User: The target is the phosphocarrier protein HPr, from the Terrabacteria group.

Target sequence: MRRFTYIVTDEMGIHARPAGALAREARKYSSRVTISAKGASKSAKDVFGLLGMGITRGMEITVSCEGPDEKQAAQELESFMERNL

Starting binder: SASERYEESILAIMRRALATGAIPARDLRRLFELHVEGKGGRVSDRFRREAEEILERLARLDEIRAALNQ

Structure prediction before any mutation:
């Protein structure tokens, strides 16, 4: 398992566009990708689950990657979030 | 069933987007298409029909709003 934390900087949080972009990026990897925030956990590949979490600017999220490509997934997703969230 | 309840929860989110206008129709359609793709196309016919109806209504509202704001 690989895990990292990220503090969301997007003014509108994880709204429709970044939720879709994150889900598309996460789906490139066969690993299970889980986002945890506010005591809830959802797959990063589930766009409507992500929207339902209500993640806002300044919130710290934890991203967990578990699977055969977990190292690559975590590395690329952390870079993706820095550029897009 | 659990599957039906999950589809209903997604429709509730989409209906709220229609009511509030918080998500442009283009973006909501993209999310719907990503969801269907993630299920390998395996969603109920009812879910697809109701979701498409919401998307069509939102697209019409977006067009009206755009025309009023020109």
């Amino acid at each position: 398992m690989r895990r990292f934390t990220y503090i969301v900087t997007d003014e509108m949080g994880i709204h429709a566009r970044p939720a879709g972009a994150l889900a598309r990026e996460a789906r490139k990897y066969s690993s299970r990708v889980t986002i945890s925030a506010k005591g809830a956990s959802k797959s990063a590949k589930d766009v409507f689950g992500l929207l339902g979490m209500g993640i806002t600017r300044g919130m710290e999220i934890t991203v967990s990657c578990e699977g055969p490509d977990e190292k690559q997934a975590a590395q690329e997703l952390e870079s993706f979030m820095e550029r897009n969230l | 069933s659990a599957s039906e309840r999950y589809e209903e929860s997604i429709l509730a989110i989409m209906r709220r987007a229609l009511a509030t206008g918080a998500i442009p129709a283009r973006d909501l359609r993209r999310l719907f298409e990503l969801h269907v793709e993630g299920k390998g196309g395996r969603v109920s016919d009812r879910f697809r029909r109701e979701a498409e109806e919401i998307l069509e209504r939102l697209a019409r509202l977006d067009e009206i709003r755009a025309a009023l704001n020109q």

Expert: Every structure and every verdict on binding here is computed, not measured.

User: The first mutant changes the binder's Y to F at position 6 and L to V at position 34. Y6 hydrogen-bonds to target D46, while L34 lies against target G20, R24 and V47 and has a backbone hydrogen bond with target R27. What happens?

Expert: The pair is predicted to weaken binding greatly. F6 lacks the hydroxyl and only grazes D46, and the shorter V34 loses G20. Binder E37 gains a salt bridge to target R24, but binder I23 leaves target A16. Either substitution could be responsible.

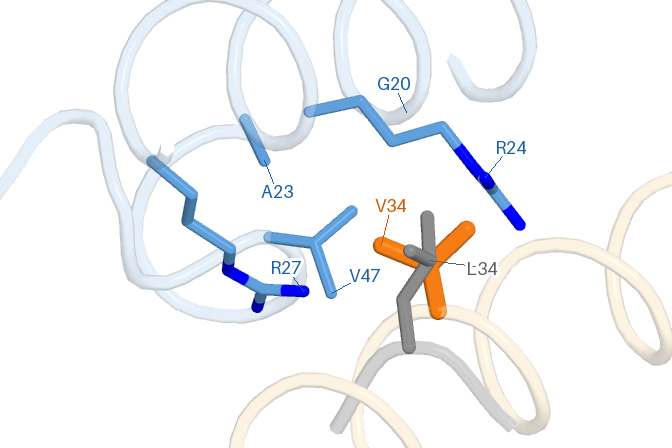
L to V at position 34 near target G20, A23, R24, R27 and V47, with the old side chain gray, the new one orange and the target blue. In every panel, a dashed line is a polar contact in that particular model; some don't hold up in repeat predictions, and the text doesn't count them.

User: What about I to L at position 10 with D to Q at position 27? Binder I10 touches target F48, and binder D27 forms a salt bridge with target R17.

Expert: The predicted effect is strongly negative, and the binder cannot be placed reliably. Losing the charge opposite R17 is a plausible cause, though L10 may contribute.

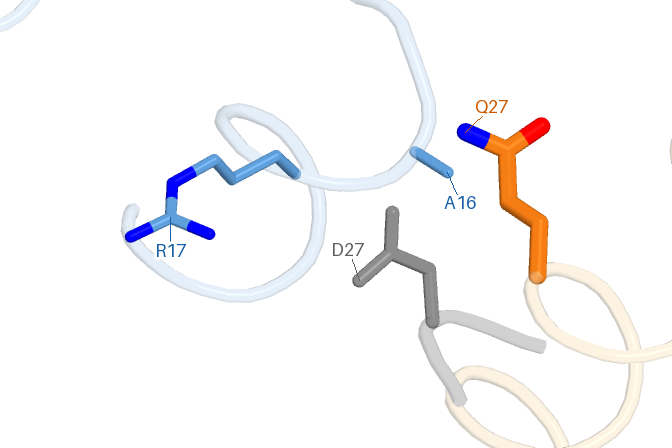
D to Q at position 27, beside target A16 and R17.

User: And A to R at position 66? The alanine, in the binder's third helix, makes no lasting target contact.

Expert: This is predicted to strengthen binding, and the mutant becomes the running best. R66 makes no lasting contact either, so the interface does not explain the gain.

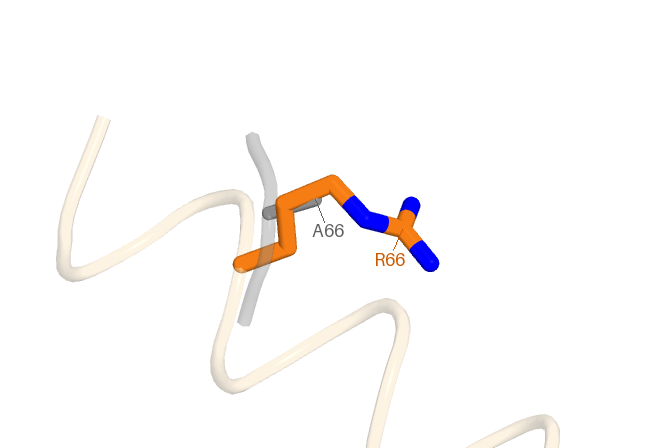
A to R at position 66, with no target residue close enough to draw.

User: Next is F to V at position 32, where the binder's second helix just brushes target F48.

Expert: Predicted binding weakens. V32 does rest against F48, and binder Y6 gains contact with target D46 and a hydrogen bond to the backbone of target G49. Those additions do not explain the loss; perhaps the large ring supports the binder's own fold.

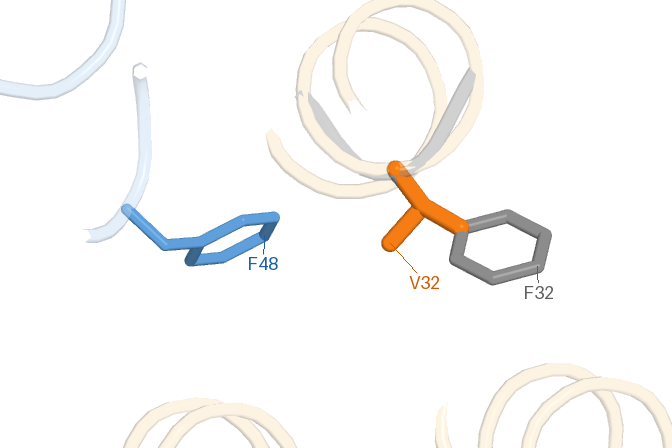
F to V at position 32, next to target F48.

User: What about Y to K at position 6 with L to N at position 31? Binder Y6 hydrogen-bonds to target D46, and L31 touches target A16, V47 and F48.

Expert: The predicted effect is positive, so both join R66 in the running best. K6 forms a salt bridge with D46. N31 stays against V47 and F48 while hydrogen-bonding to the backbone of A16. Each side chain seems to suit its polar partner, but the credit cannot be divided.

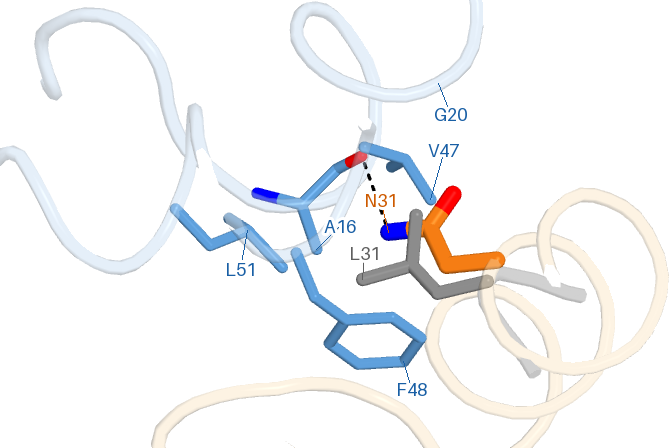
L to N at position 31, among target A16, G20, V47, F48 and L51.

User: Now the binder takes D to L at position 27 and L to G at position 34. The aspartate pairs with target R17, and the leucine touches target G20, R24, R27 and V47.

Expert: Binding is predicted to weaken sharply, with no dependable placement. Removing a salt bridge and a nonpolar side chain together probably takes away two supports of the second helix.

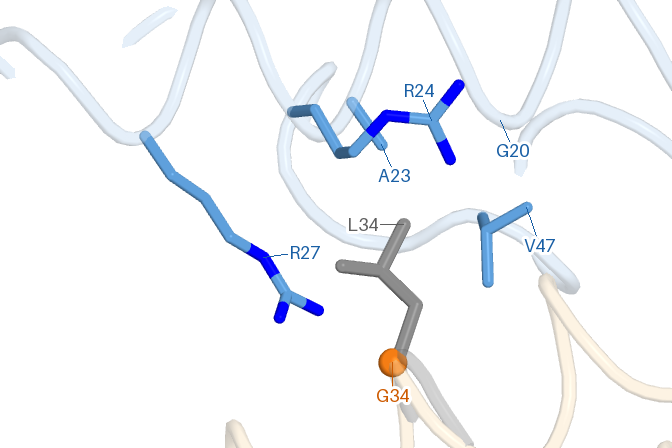
L to G at position 34, overlaid on the earlier design's pose near target G20, A23, R24, R27 and V47.

User: How about I to L at position 10 and I to N at position 23? Binder I10 meets target F48, and I23, in a loop, meets target A16.

Expert: The predicted effect is large and negative. L10 keeps F48, and N23 keeps A16, adding a hydrogen bond to its backbone. Binder I13 gains target L51 and G52, while binder L34 loses target G20. The binder may sit less favorably, but neither substitution is isolated.

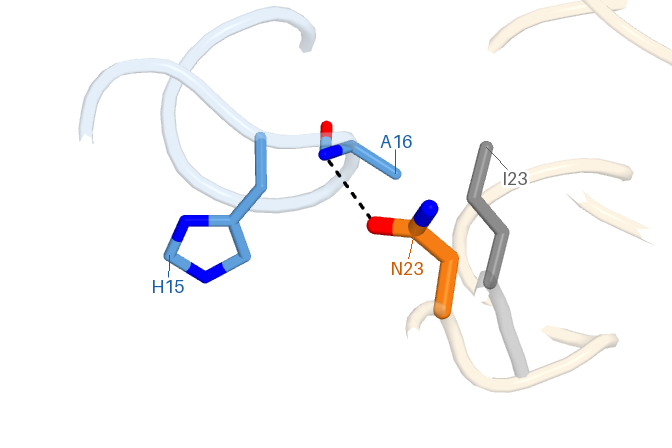
I to N at position 23, near target H15 and A16.

User: What does L to D at position 34 do alone? That binder leucine lies against target G20, R24, R27 and V47.

Expert: It is predicted to weaken binding severely, leaving the binder's position uncertain. Despite the nearby arginines, this site seems to favor nonpolar packing, which a short, charged aspartate cannot supply.

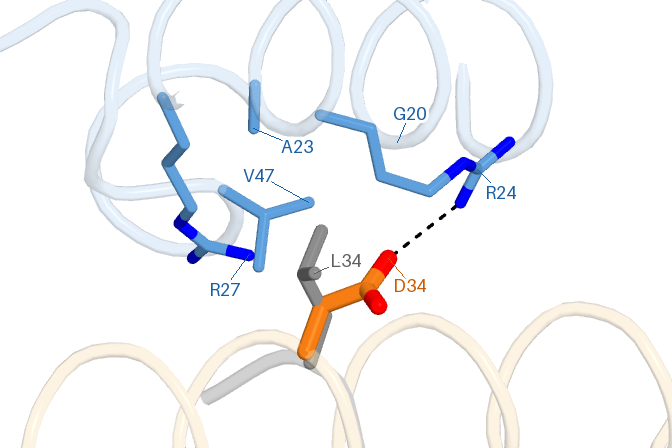
L to D at position 34, near target G20, A23, R24, R27 and V47.

User: Suppose the binder has K to R at position 6 and L to F at position 34. K6 pairs with target D46, and L34 has the same neighbors as before.

Expert: Predicted binding drops steeply. R6 preserves the salt bridge, while F34 trades target G20 for A23 and keeps the other contacts. The ring may fit poorly where leucine sat, although an effect of R6 cannot be excluded.

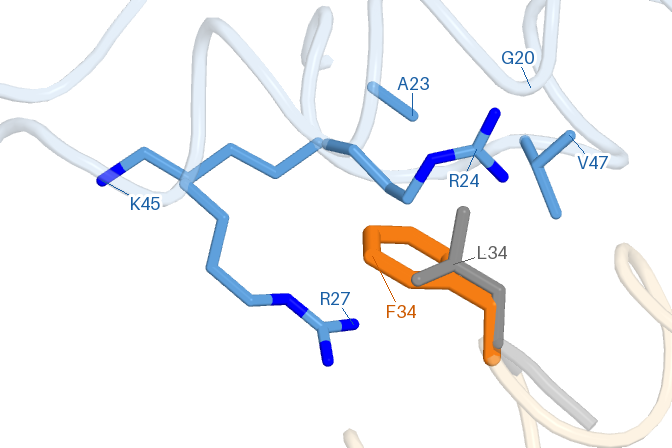
L to F at position 34, among target G20, A23, R24, R27, K45 and V47.

User: Next come R to E at position 30 and K to V at position 39. Binder R30 sits near the like-charged target R17, and binder K39 has no persistent target contact.

Expert: Together they are predicted to strengthen binding, and both enter the running best. Neither new residue holds a contact with the target. Relief of repulsion near R17 is a likely reason, though V39 may also matter.

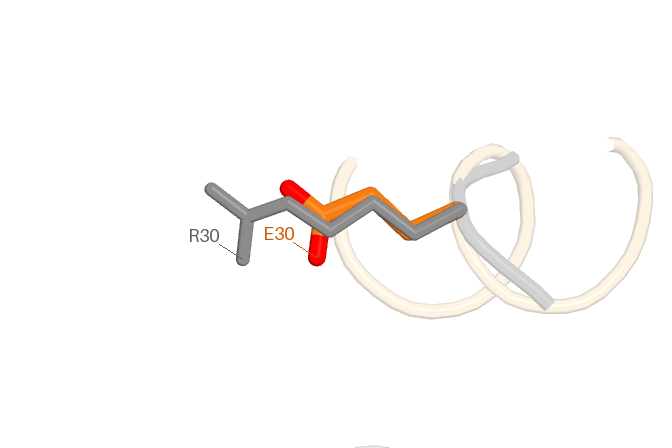
R to E at position 30, with no target residue near enough to show.

User: What about I to L at position 10 with D to N at position 27? The binder's isoleucine touches target F48, and its aspartate pairs with target R17.

Expert: The predicted effect is strongly negative, and no trustworthy arrangement emerges. Asparagine has roughly aspartate's shape without its charge, which points to the salt bridge. However, L10 is present in three poorly scoring mutants and remains a suspect.

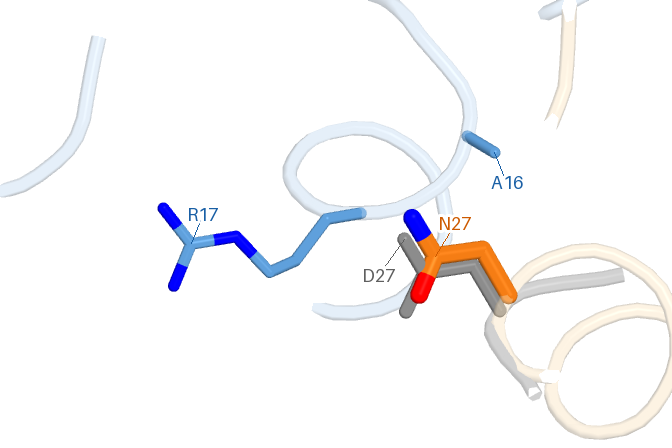
D to N at position 27, beside target A16 and R17.

User: And I to M at position 23 with D to T at position 27? In the binder, I23 touches target A16 and D27 has its salt bridge to target R17.

Expert: This mutant is predicted to weaken binding. M23 keeps A16, and T27 touches A16 and R17, hydrogen-bonding to the arginine. A neutral hydrogen bond may only partly replace the charge pair, or methionine may carry the cost.

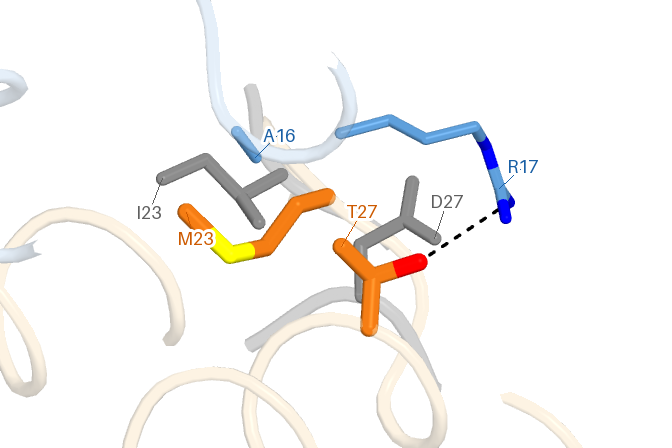
D to T at position 27 and I to M at position 23, with target A16 and R17.

User: What happens with L to Y at position 34? In the running best, this leucine contacts target G20, R27 and V47.

Expert: Predicted binding is much weaker, and the model cannot settle on a placement. With no other substitution present, this suggests that a bulky ring does not fit against the target's helices here.

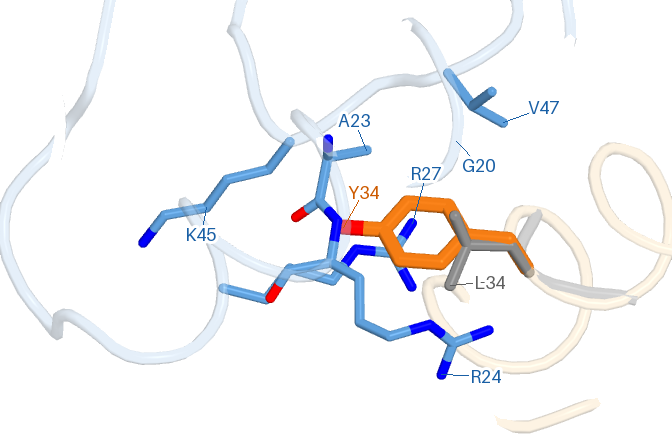
L to Y at position 34, overlaid on the earlier design's pose near target G20, A23, R24, R27, K45 and V47.

User: Consider L to G at position 34 with E to N at position 37. Binder L34 rests on target G20, R27 and V47, while E37 only skims target R24 and R27.

Expert: The predicted effect is heavily negative, with no reliable docking. Glycine removes the packing side chain and can destabilize a helix. That probably outweighs losing the peripheral charge of E37.

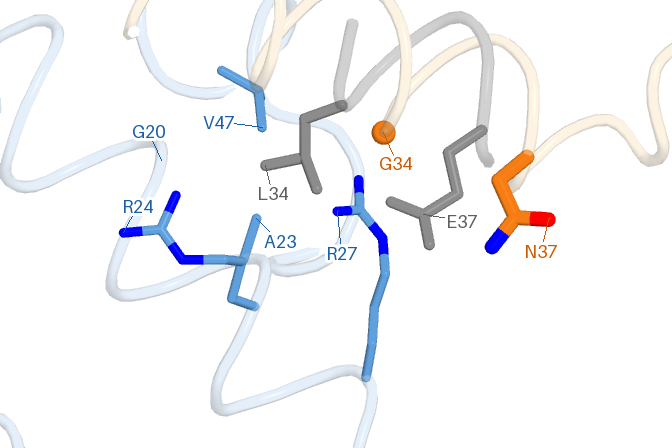
L to G at position 34 and E to N at position 37, near target G20, A23, R24, R27 and V47.

User: How about I to M at position 23 with G to A at position 38? Binder I23 contacts target A16, and binder G38 lightly touches target R27.

Expert: These are predicted to weaken binding. Both positions keep their contacts, but binder L34 loses target G20. Both M23 mutants fall behind, hinting that branched isoleucine suits the loop better, though methionine never appears alone.

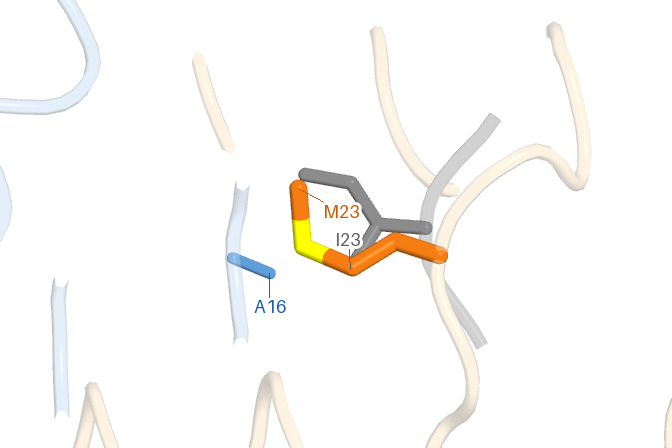
I to M at position 23, next to target A16.

User: Next are N to Q at position 31 and L to I at position 34. Binder N31 hydrogen-bonds to the backbone of target A16 and touches V47 and F48; L34 meets target G20, R27 and V47.

Expert: Predicted binding falls sharply, and the binder's placement is unresolved. Both substitutions preserve chemical character, so geometry probably matters: glutamine carries its amide farther out, and isoleucine branches closer to the backbone.

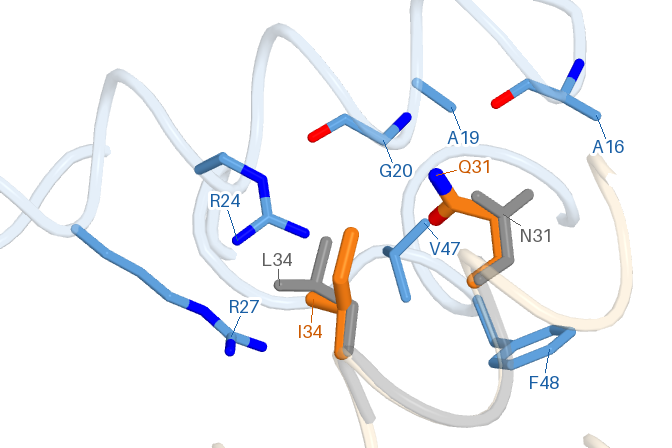
N to Q at position 31 and L to I at position 34, overlaid on the earlier design's pose near target A16, A19, G20, R24, R27, V47 and F48.

User: What if those same binder residues, with those same contacts, change from N to F at position 31 and L to E at position 34?

Expert: The predicted effect is very negative, with no credible placement. Phenylalanine is bulky and its side chain cannot make the hydrogen bond, while glutamate puts charge against target V47. Either could be enough.

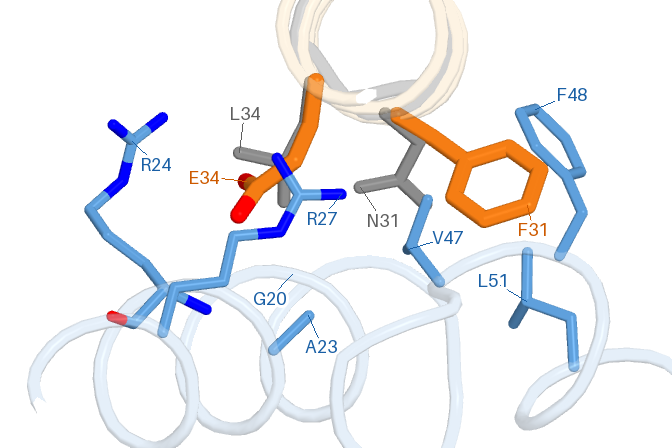
N to F at position 31 and L to E at position 34, overlaid on the earlier design's pose near target G20, A23, R24, R27, V47, F48 and L51.

User: And I to V at position 10 with I to F at position 13? Both isoleucines, in the binder's first helix, lie against target F48.

Expert: Predicted binding is essentially unchanged, so the running best stays. Both new residues keep F48, and F13 also reaches target L51. This patch may tolerate some variation in nonpolar size, or the two effects may cancel.

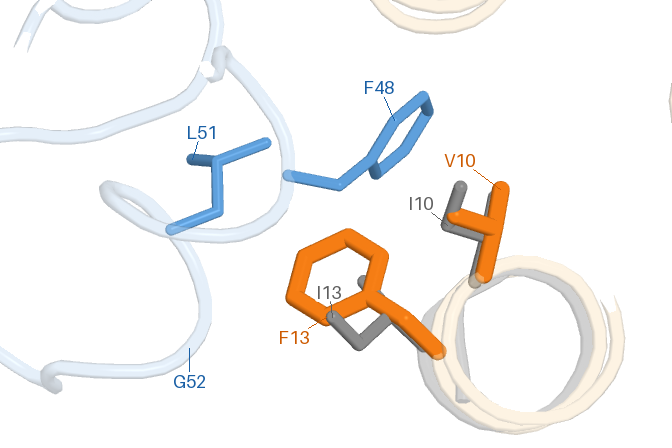
I to F at position 13 and I to V at position 10, with target F48, L51 and G52.

User: What about N to P at position 31? The binder's asparagine hydrogen-bonds to the backbone of target A16 and touches V47 and F48.

Expert: Proline is predicted to weaken binding greatly. It retains V47 and F48 but loses the hydrogen bond, and binder L28 leaves target F48. Since the starting leucine also lacks that bond, distortion of the second helix probably adds to the cost.

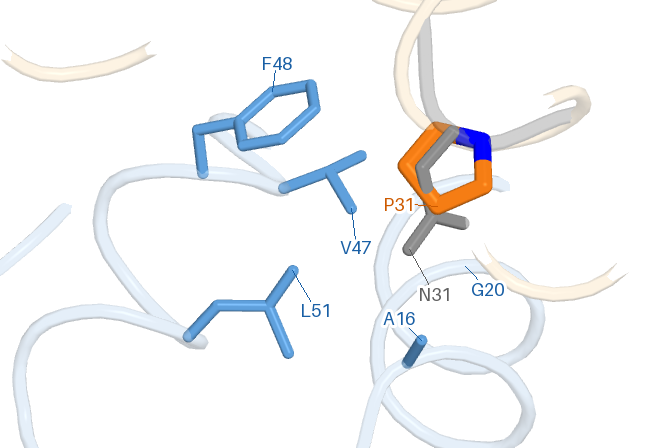
N to P at position 31, among target A16, G20, V47, F48 and L51.

User: Which design is best overall, and what does this target want?

Expert: The best design carries Y to K at position 6, R to E at position 30, L to N at position 31, K to V at position 39 and A to R at position 66. It is predicted to bind much more strongly than the start, with a confidently modelled interface.

Final binder: SASERKEESILAIMRRALATGAIPARDLRENFELHVEGVGGRVSDRFRREAEEILERLARLDEIRRALNQ

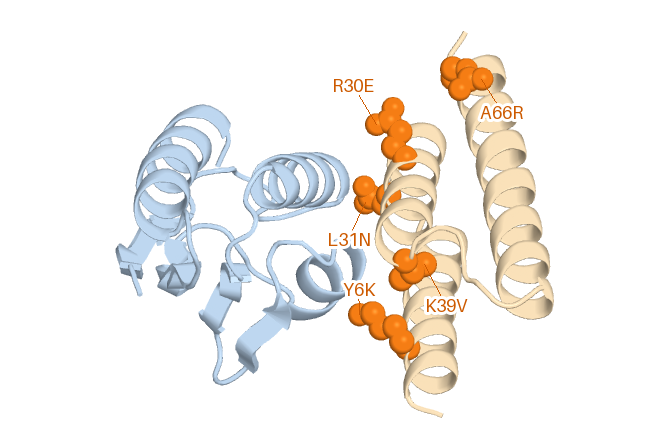
The whole final complex, with the target pale blue, the binder pale orange and side chains that differ from the start as orange spheres.

The predictions favor a largely nonpolar cradle for target F48, formed by binder I10, I13, M14, L28 and H35, with I23 against target A16. Leucine is the clear preference at binder position 34, against target G20, R27 and V47. Every mutant replacing it has much weaker predicted binding, although only aspartate and tyrosine appear alone.

Around that packing, the predictions favor a negative side chain at binder position 27 for target R17. They also favor lysine at position 6 for target D46 together with asparagine at position 31, whose short amide reaches the backbone of target A16.

They argue against proline at binder position 31, shrinking F32 to valine, and charged or bulky residues at position 34. Less certainly, they disfavor leucine at position 10, replacing I23, and positive charge at position 30 near target R17.